Mutations in a nanobody modelled against the nucleoid-associated protein EG19_04065

Target, EG19_04065 from Thermoanaerobaculum: MKIQELLRQAQKAQESLQQQLSQLEVEGRAGGGLVVVRLNGLKELKGVSFEPSALTEADAELLAEMVKVAWEEAAREADAKAKGLLASMGLPGGLF

Starting nanobody (VHH): EVQLVESGGGLVQAGGSLRLSCVASGITLENRVLAWYRQPPGNERDWVATIFGRLLLYADSVKGRFTVSRDNAKNTLYLQMNSLEPEDTATYYCWDLRLRIWGQGTLVTVSS

Predicted complex (target, then binder):
């Protein structure tokens, strides 16, 4: 395999990985659902949802902490999905 | 030092009941987001129930069977478990969201 073709194949694989990760969605939850954060596989924020009753019970500091907790869980899930995807792309048997 | 100490686990037959306790020291439990989690043997820790003020949330698998409550005078969180099933076998942990701390856990074994 020519070196130029190996480099081109690596670039296509990287682009495919980023495309697939951008299409994956993951969720993190604080307190079982008081706050829910959604990210994609690249950890880009897709949304934040609040249990309506939590908004009347929590002060701003607690709400911010719940968002942080939910985000961290979503990020761990994104990492897990990314690791699984990388493994599926790095098949035994060498380089392309 | 902040500690959460779970107790009340044990062996119970299917259909039976147990009440778990989580006693806190170093903090007061009032006005906190508190939860129960459980870890079945060989599995990941799963969310069970949350209490925050008057707000109570339950996992679908335990709704109608489990009740979370708090006694502020005793600084204790409770989980009342009724109609227990073998699938409820797990180590149960209490959790404080703000401090992100766990207790040591209490084992519940439900035999058929």
């Amino acid at each position: 395999m020519k070196i130029q073709e190996l480099l081109r194949q690596a670039q296509k694989a990287q682009e495919s990985l980023q495309q697939q990760l951008s299409q994956l969605e993951v969720e993190g939850r604080a307190g079982g659902g008081l706050v829910v954060v959604r990210l994609n596989g690249l950890k880009e924020l897709k949304g934040v949802s609040f249990e309506p009753s939590a908004l009347t019970e929590a002060d701003a500091e607690l709400l911010a902490e719940m968002v942080k907790v939910a985000w961290e869980e979503a990020a761990r899930e994104a990492d897990a999905k990314a690791k699984g995807l990388l493994a599926s792309m790095g098949l035994p048997g060498g380089l392309f | 030092e902040v500690q959460l100490v779970e107790s009340g686990g044990g062996l119970v037959q299917a259909g039976g009941s147990l009440r778990l306790s989580c006693v806190a020291s170093g903090i007061t439990l009032e006005n906190r987001v508190l939860a129960w989690y459980r870890q079945p043997p060989g599995n990941e820790r799963d969310w069970v129930a949350t209490i925050f003020g008057r707000l109570l949330l339950y996992a679908d698998s335990v709704k109608g069977r489990f009740t979370v409550s708090r006694d502020n005078a005793k600084n204790t969180l409770y989980l009342q478990m009724n109609s227990l099933e073998p699938e409820d076998t797990a180590t149960y942990y209490c959790w404080d969201l703000r401090l992100r701390i766990w207790g040591q856990g209490t084992l519940v074994t439900v035999s058929s």

The target site spans a glycine-rich loop (Gly31, Gly32), neighbouring strand residues (Ala30, Leu34) and a largely helical stretch from Glu51 to Glu72 that mixes acidic and hydrophobic side chains. All structures and binding outcomes here are computed, and none comes from an assay. Residues are numbered sequentially along each chain, not by an antibody scheme. Each mutant is made from and compared with the best design so far, called the reference. The first reference is the starting nanobody, which has no reliably modelled position on the target.

1. L55W puts a bulky aromatic ring in place of the binder's CDR2 residue Leu55, which has no assignable contacts yet. Predicted affinity is lower. The mutant also lacks a dependable pose, so no structural reason can be given.

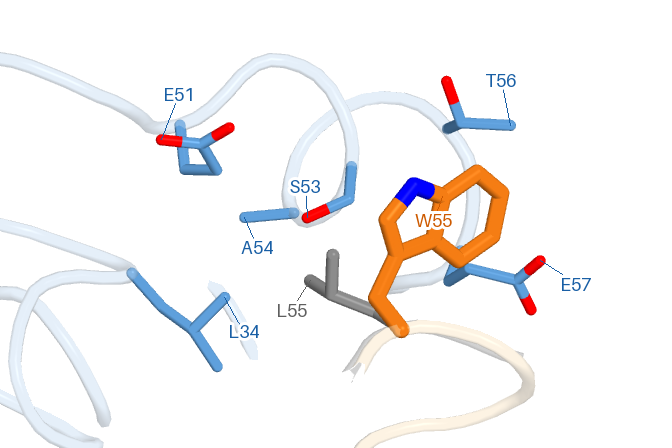
L55W near target Leu34, Ser53 and Glu57, with the old side chain gray, the new one orange and target residues blue. Throughout, dashed lines are the polar contacts of just the one model drawn; the description keeps to bonds found in a majority of the models.

2. L57P introduces a rigid proline at CDR2 Leu57, whose partners are likewise undefined. Predicted binding is essentially unchanged. The placement stays uncertain, and the starting design remains the reference.

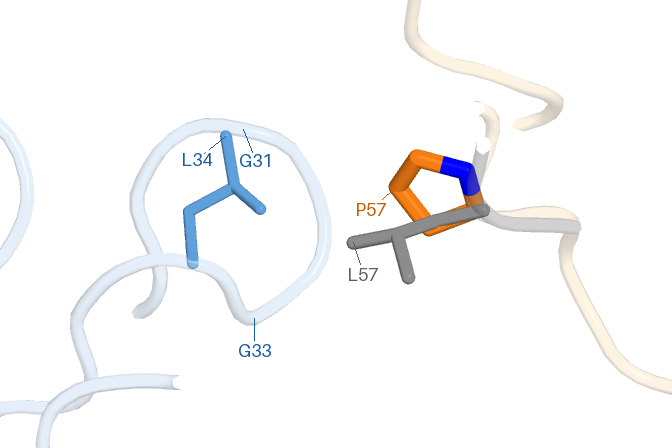
L57P with target Gly31, Gly33 and Leu34.

3. L57K gives the same unplaced leucine position a long, positively charged side chain. This is predicted to strengthen binding greatly, and the mutant becomes the reference. A defined pose emerges, with Lys57 against target Gly32, Gly33 and Leu34. Its flexible stem may lie well along the glycine loop, while its charge may suit the acidic surface nearby.

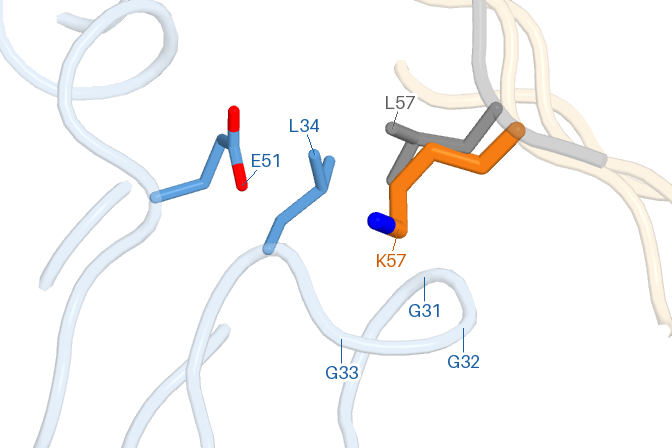
L57K with target Gly32, Gly33, Leu34 and Glu51.

4. L55I moves the side-chain branch of Leu55, which now rests on target Leu34 and Ser53. Predicted affinity is higher, and the mutation is kept. Ile55 retains both contacts and adds target Ala54, suggesting that its shape fits the start of this helix better.

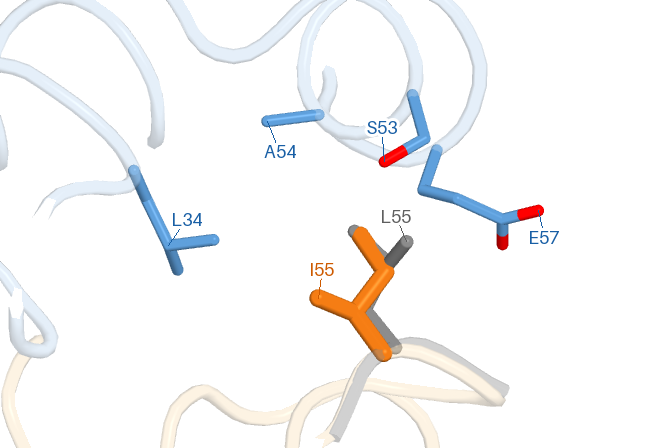
L55I with target Leu34, Ser53 and Ala54.

5. R100P replaces CDR3 Arg100, which forms salt bridges with target Glu65 and Glu72 while lying near the like charge of Lys68. The mutation is predicted to weaken binding. Pro100 makes no stable contact, so the two bridges probably outweigh any repulsion from the target lysine.

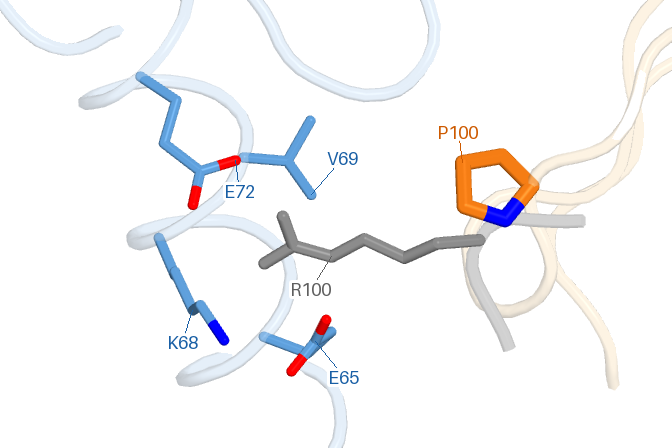
R100P with target Glu65, Lys68 and Glu72.

6. T50Q, I55T and L97N are made together. In CDR2, Thr50 packs against target Gly31 and hydrogen-bonds to its backbone, and Ile55 touches target Leu34, Ser53 and Ala54. CDR3 Leu97 lies on target Glu65, Met66 and Val69. Predicted affinity is far lower, and the pose becomes unreliable. Making two hydrophobic contacts polar while lengthening residue 50 could explain this, but the effects cannot be separated.

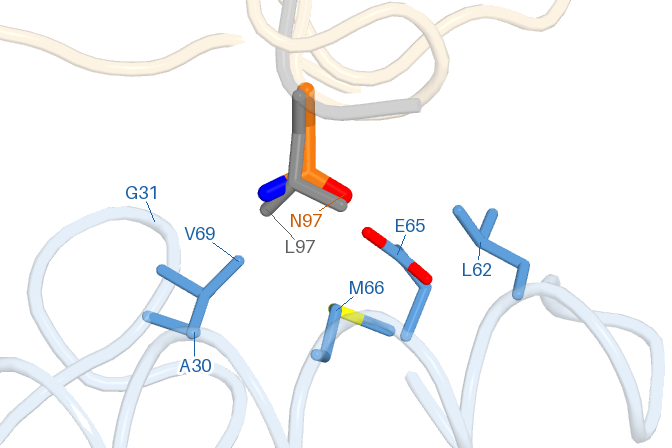
L97N, with the mutant laid onto the earlier design's pose, near target Glu65, Met66 and Val69.

7. T50F alone exchanges the threonine bonded to target Gly31 for a large ring. Binding is predicted to weaken sharply. Phe50 touches target Gly31 and Leu34 but cannot make the side-chain hydrogen bond, and binder Val33, Trp47 and Lys57 each lose a contact. The ring probably crowds a loop that otherwise allows a close approach.

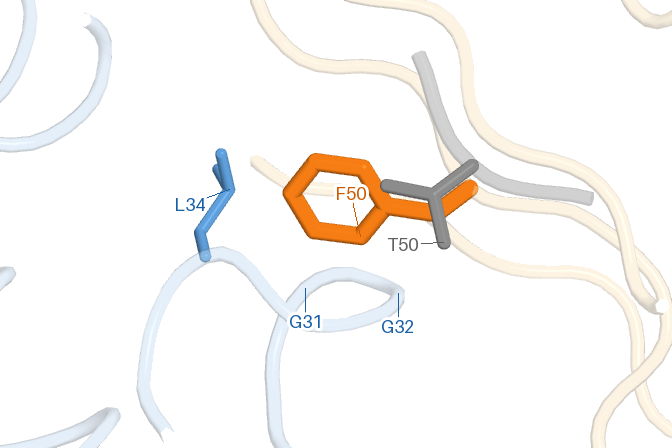
T50F with target Gly31, Gly32 and Leu34.

8. L97V shortens the leucine spanning target Glu65, Met66 and Val69. The mutant has lower predicted affinity. Val97 still meets Met66 and Val69 but no longer reaches Glu65, so hydrophobic character alone seems insufficient without leucine's length.

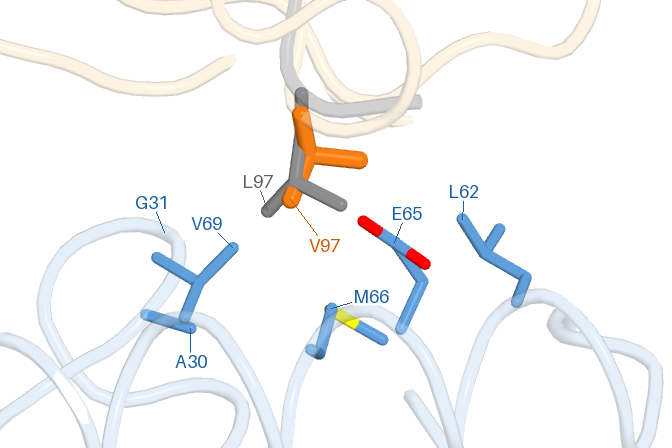
L97V with target Glu65, Met66 and Val69.

9. F52M replaces CDR2 Phe52, which sits against target Leu34, Glu57, Ala58 and Leu62. The change is predicted to weaken binding. Met52 keeps these partners and adds target Ala54 and Met66, although binder Val33 and Ile55 each lose a contact. A flat, rigid ring may fill this patch better than a flexible chain that touches more residues.

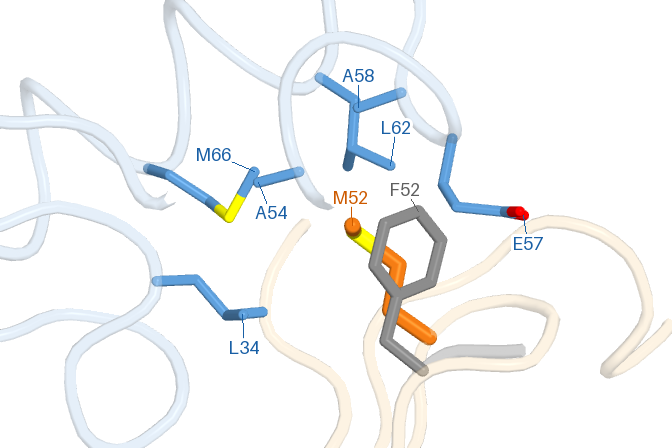
F52M with target Leu34, Glu57, Ala58, Leu62 and Met66.

10. V33L and G53K enlarge CDR1 Val33, which touches target Leu34 and Leu62, and CDR2 Gly53, which has no consistent partner. The pair is predicted to strengthen binding, and both enter the reference. Leu33 meets target Gly31 and Met66, while Lys53 packs against target Glu57, forms a salt bridge with it and hydrogen-bonds to its backbone. Binder Phe52 and Ile55 leave target Leu34, and binder Trp47 leaves target Gly31. The new charge pair plausibly helps, but neither mutation is tested alone.

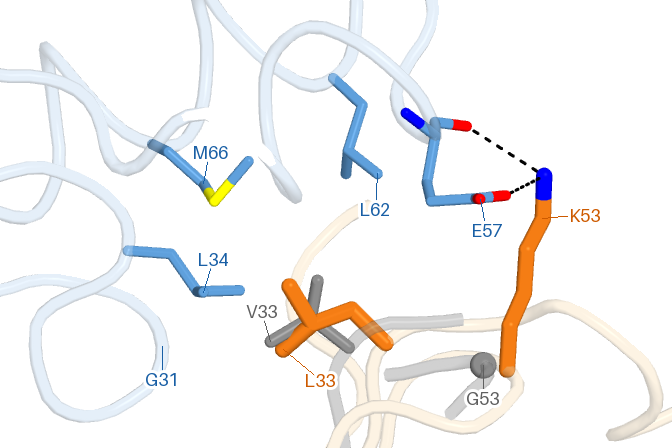
V33L and G53K with target Gly31, Glu57, Leu62 and Met66.

11. R100L substitutes a hydrophobic side chain for Arg100, which bridges target Glu65 and Glu72 and now also rests on Val69. Predicted affinity falls. Leu100 only grazes Glu65 and Val69. As with proline, the lost charge pairing is the likely cost.

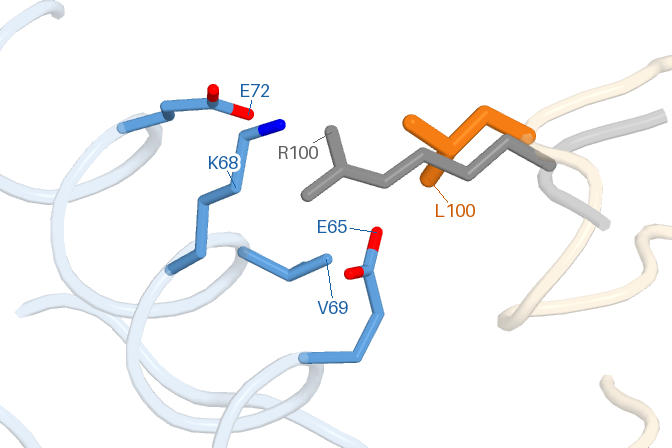
R100L with target Glu65, Val69 and Glu72.

12. L33N, L97M and R100G alter Leu33, which touches target Gly31 and Met66; Leu97, on target Glu65, Met66 and Val69; and Arg100, paired with target Glu65 and Glu72. Predicted affinity is much lower, and no trustworthy pose remains. All three normally engage the same target helix, so its hold is probably disrupted, though no single mutation can be blamed.

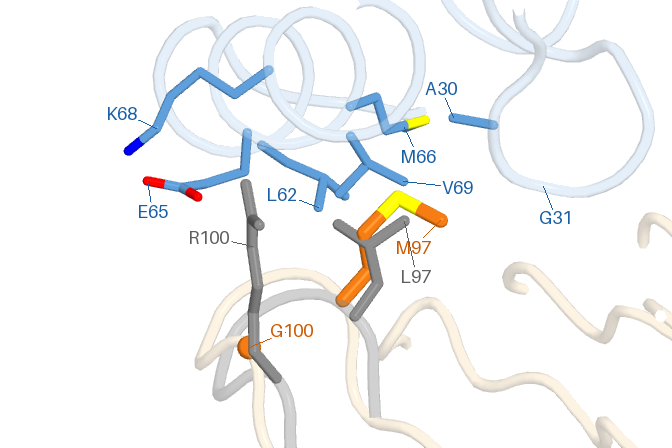
L97M and R100G with target Glu65, Met66, Lys68 and Val69.

13. T28I changes CDR1 Thr28, which makes no persistent target contact. Predicted binding stays about the same, and the reference is retained. Ile28 finds no partner either, as expected for a position outside the interface.

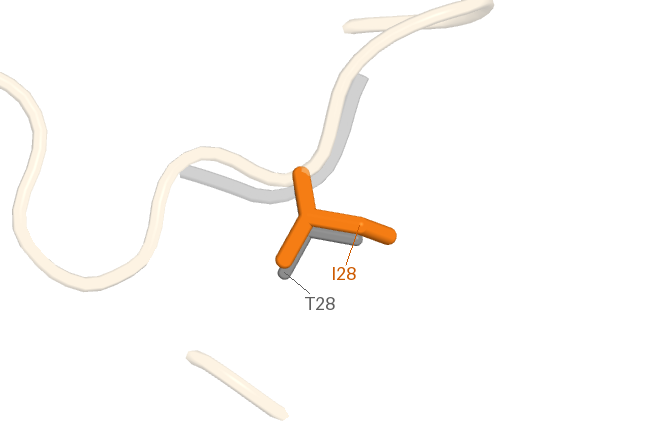
T28I, with no target residue close enough to be drawn.

14. F52Q puts a polar amide in place of the ring lying on target Glu57, Ala58 and Leu62. It is predicted to weaken binding severely. Gln52 keeps only Leu62, and binder Lys53 loses all its interactions with target Glu57, despite new contacts elsewhere. The ring therefore seems both to cover the patch and to position its neighbour.

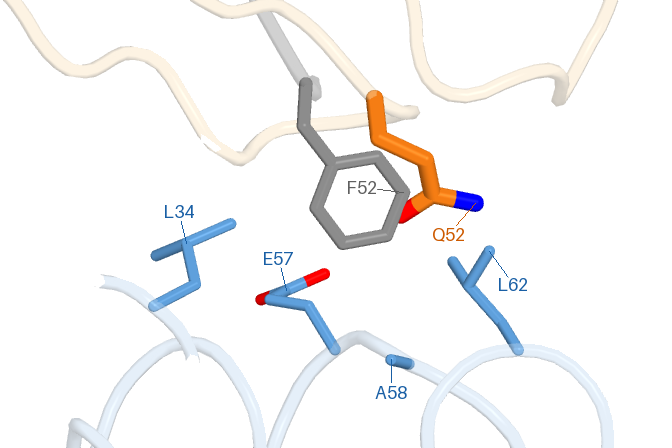
F52Q with target Glu57, Ala58 and Leu62.

15. T28I, N31K and R98G are combined. CDR1 Thr28 and Asn31 have no steady partners, whereas CDR3 Arg98 forms salt bridges with target Asp59 and Glu61 and touches Leu62. Predicted affinity is higher, and all three are carried forward. Ile28 and Lys31 make no lasting contact, Gly98 only brushes target Leu62 and Glu65, and binder Leu33 gains target Leu62. These contacts do not readily explain a gain that comes with lost salt bridges. T28I alone has little effect, which points to one or both of the other mutations.

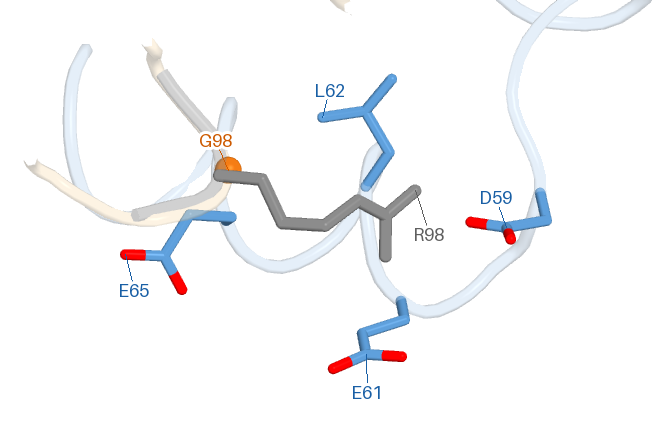
R98G with target Asp59, Glu61, Leu62 and Glu65.

16. R100K swaps one positive side chain for another where Arg100 engages target Glu65, Glu72 and Val69. Binding is predicted to weaken. Lys100 keeps both salt bridges and stays near target Lys68 but loses the Val69 contact. Charge thus appears to be only part of the requirement, with arginine's broad guanidinium group probably adding useful packing.

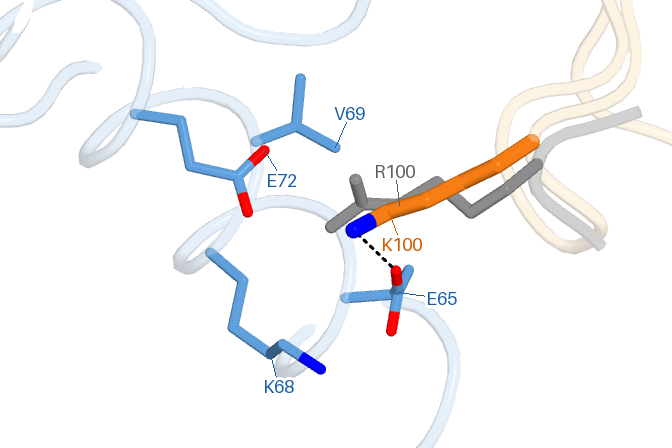
R100K with target Glu65, Lys68, Val69 and Glu72.

17. F52N places a short polar residue where Phe52 covers target Glu57, Ala58 and Leu62. Predicted affinity drops steeply. The mutant cannot be placed with confidence, which, alongside the glutamine and methionine results, suggests a need for a large nonpolar ring.

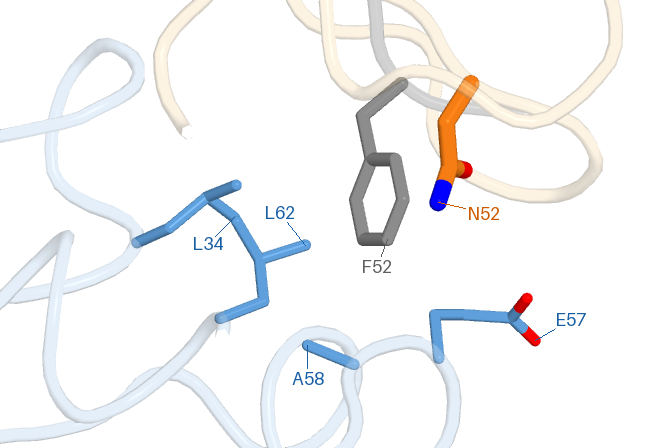
F52N with target Glu57, Ala58 and Leu62.

18. L57K having been kept, K57H now replaces a lysine that in the current reference forms a salt bridge with target Glu51. The mutant's predicted affinity is far lower. His57 touches target Leu34 and hydrogen-bonds to Glu51, but this shorter, mostly neutral side chain probably cannot substitute for the charge pair.

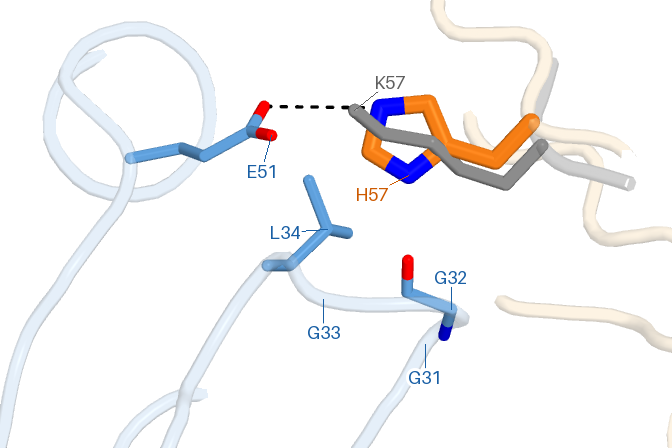
K57H with target Leu34 and Glu51.

The best design overall is mutant 15, which carries T28I, N31K, V33L, G53K, I55 from L55I, K57 from L57K, and R98G. Its interface is confidently modelled, and its predicted affinity is far higher than that of the starting nanobody.

Final sequence: EVQLVESGGGLVQAGGSLRLSCVASGIILEKRLLAWYRQPPGNERDWVATIFKRILKYADSVKGRFTVSRDNAKNTLYLQMNSLEPEDTATYYCWDLGLRIWGQGTLVTVSS

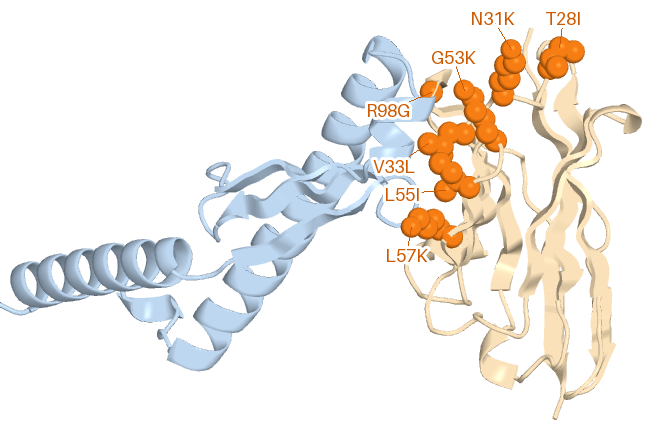
The final complex, with the target pale blue, the binder pale orange and side chains that differ from the start as orange spheres.

The predictions favor a binder that covers the target's hydrophobic residues and pairs positive side chains with the surrounding glutamates. The nonpolar contacts call for an aromatic Phe52 on target Ala58 and Leu62, Leu97 across target Glu65, Met66 and Val69, and Ile55 beside target Ser53 and Glu57. Binder Leu33 adds contact with target Leu62 and Met66. Binder Trp47 and Trp95, neither of which is varied, meet target Gly32 and Val69, respectively.

The favored charges are Lys57 opposite target Glu51, Arg100 between target Glu65 and Glu72, and probably Lys53 at target Glu57. Against the target's Gly31, the small, polar Thr50 is preferred. The modelled results argue against bulk at binder position 50, polar or flexible replacements at 52, a shorter residue at 97, histidine at 57, and even lysine at 100. Extra contacts and salt bridges do not guarantee higher predicted affinity: Met52 touches more of the target yet fares worse, and the best design does without Arg98.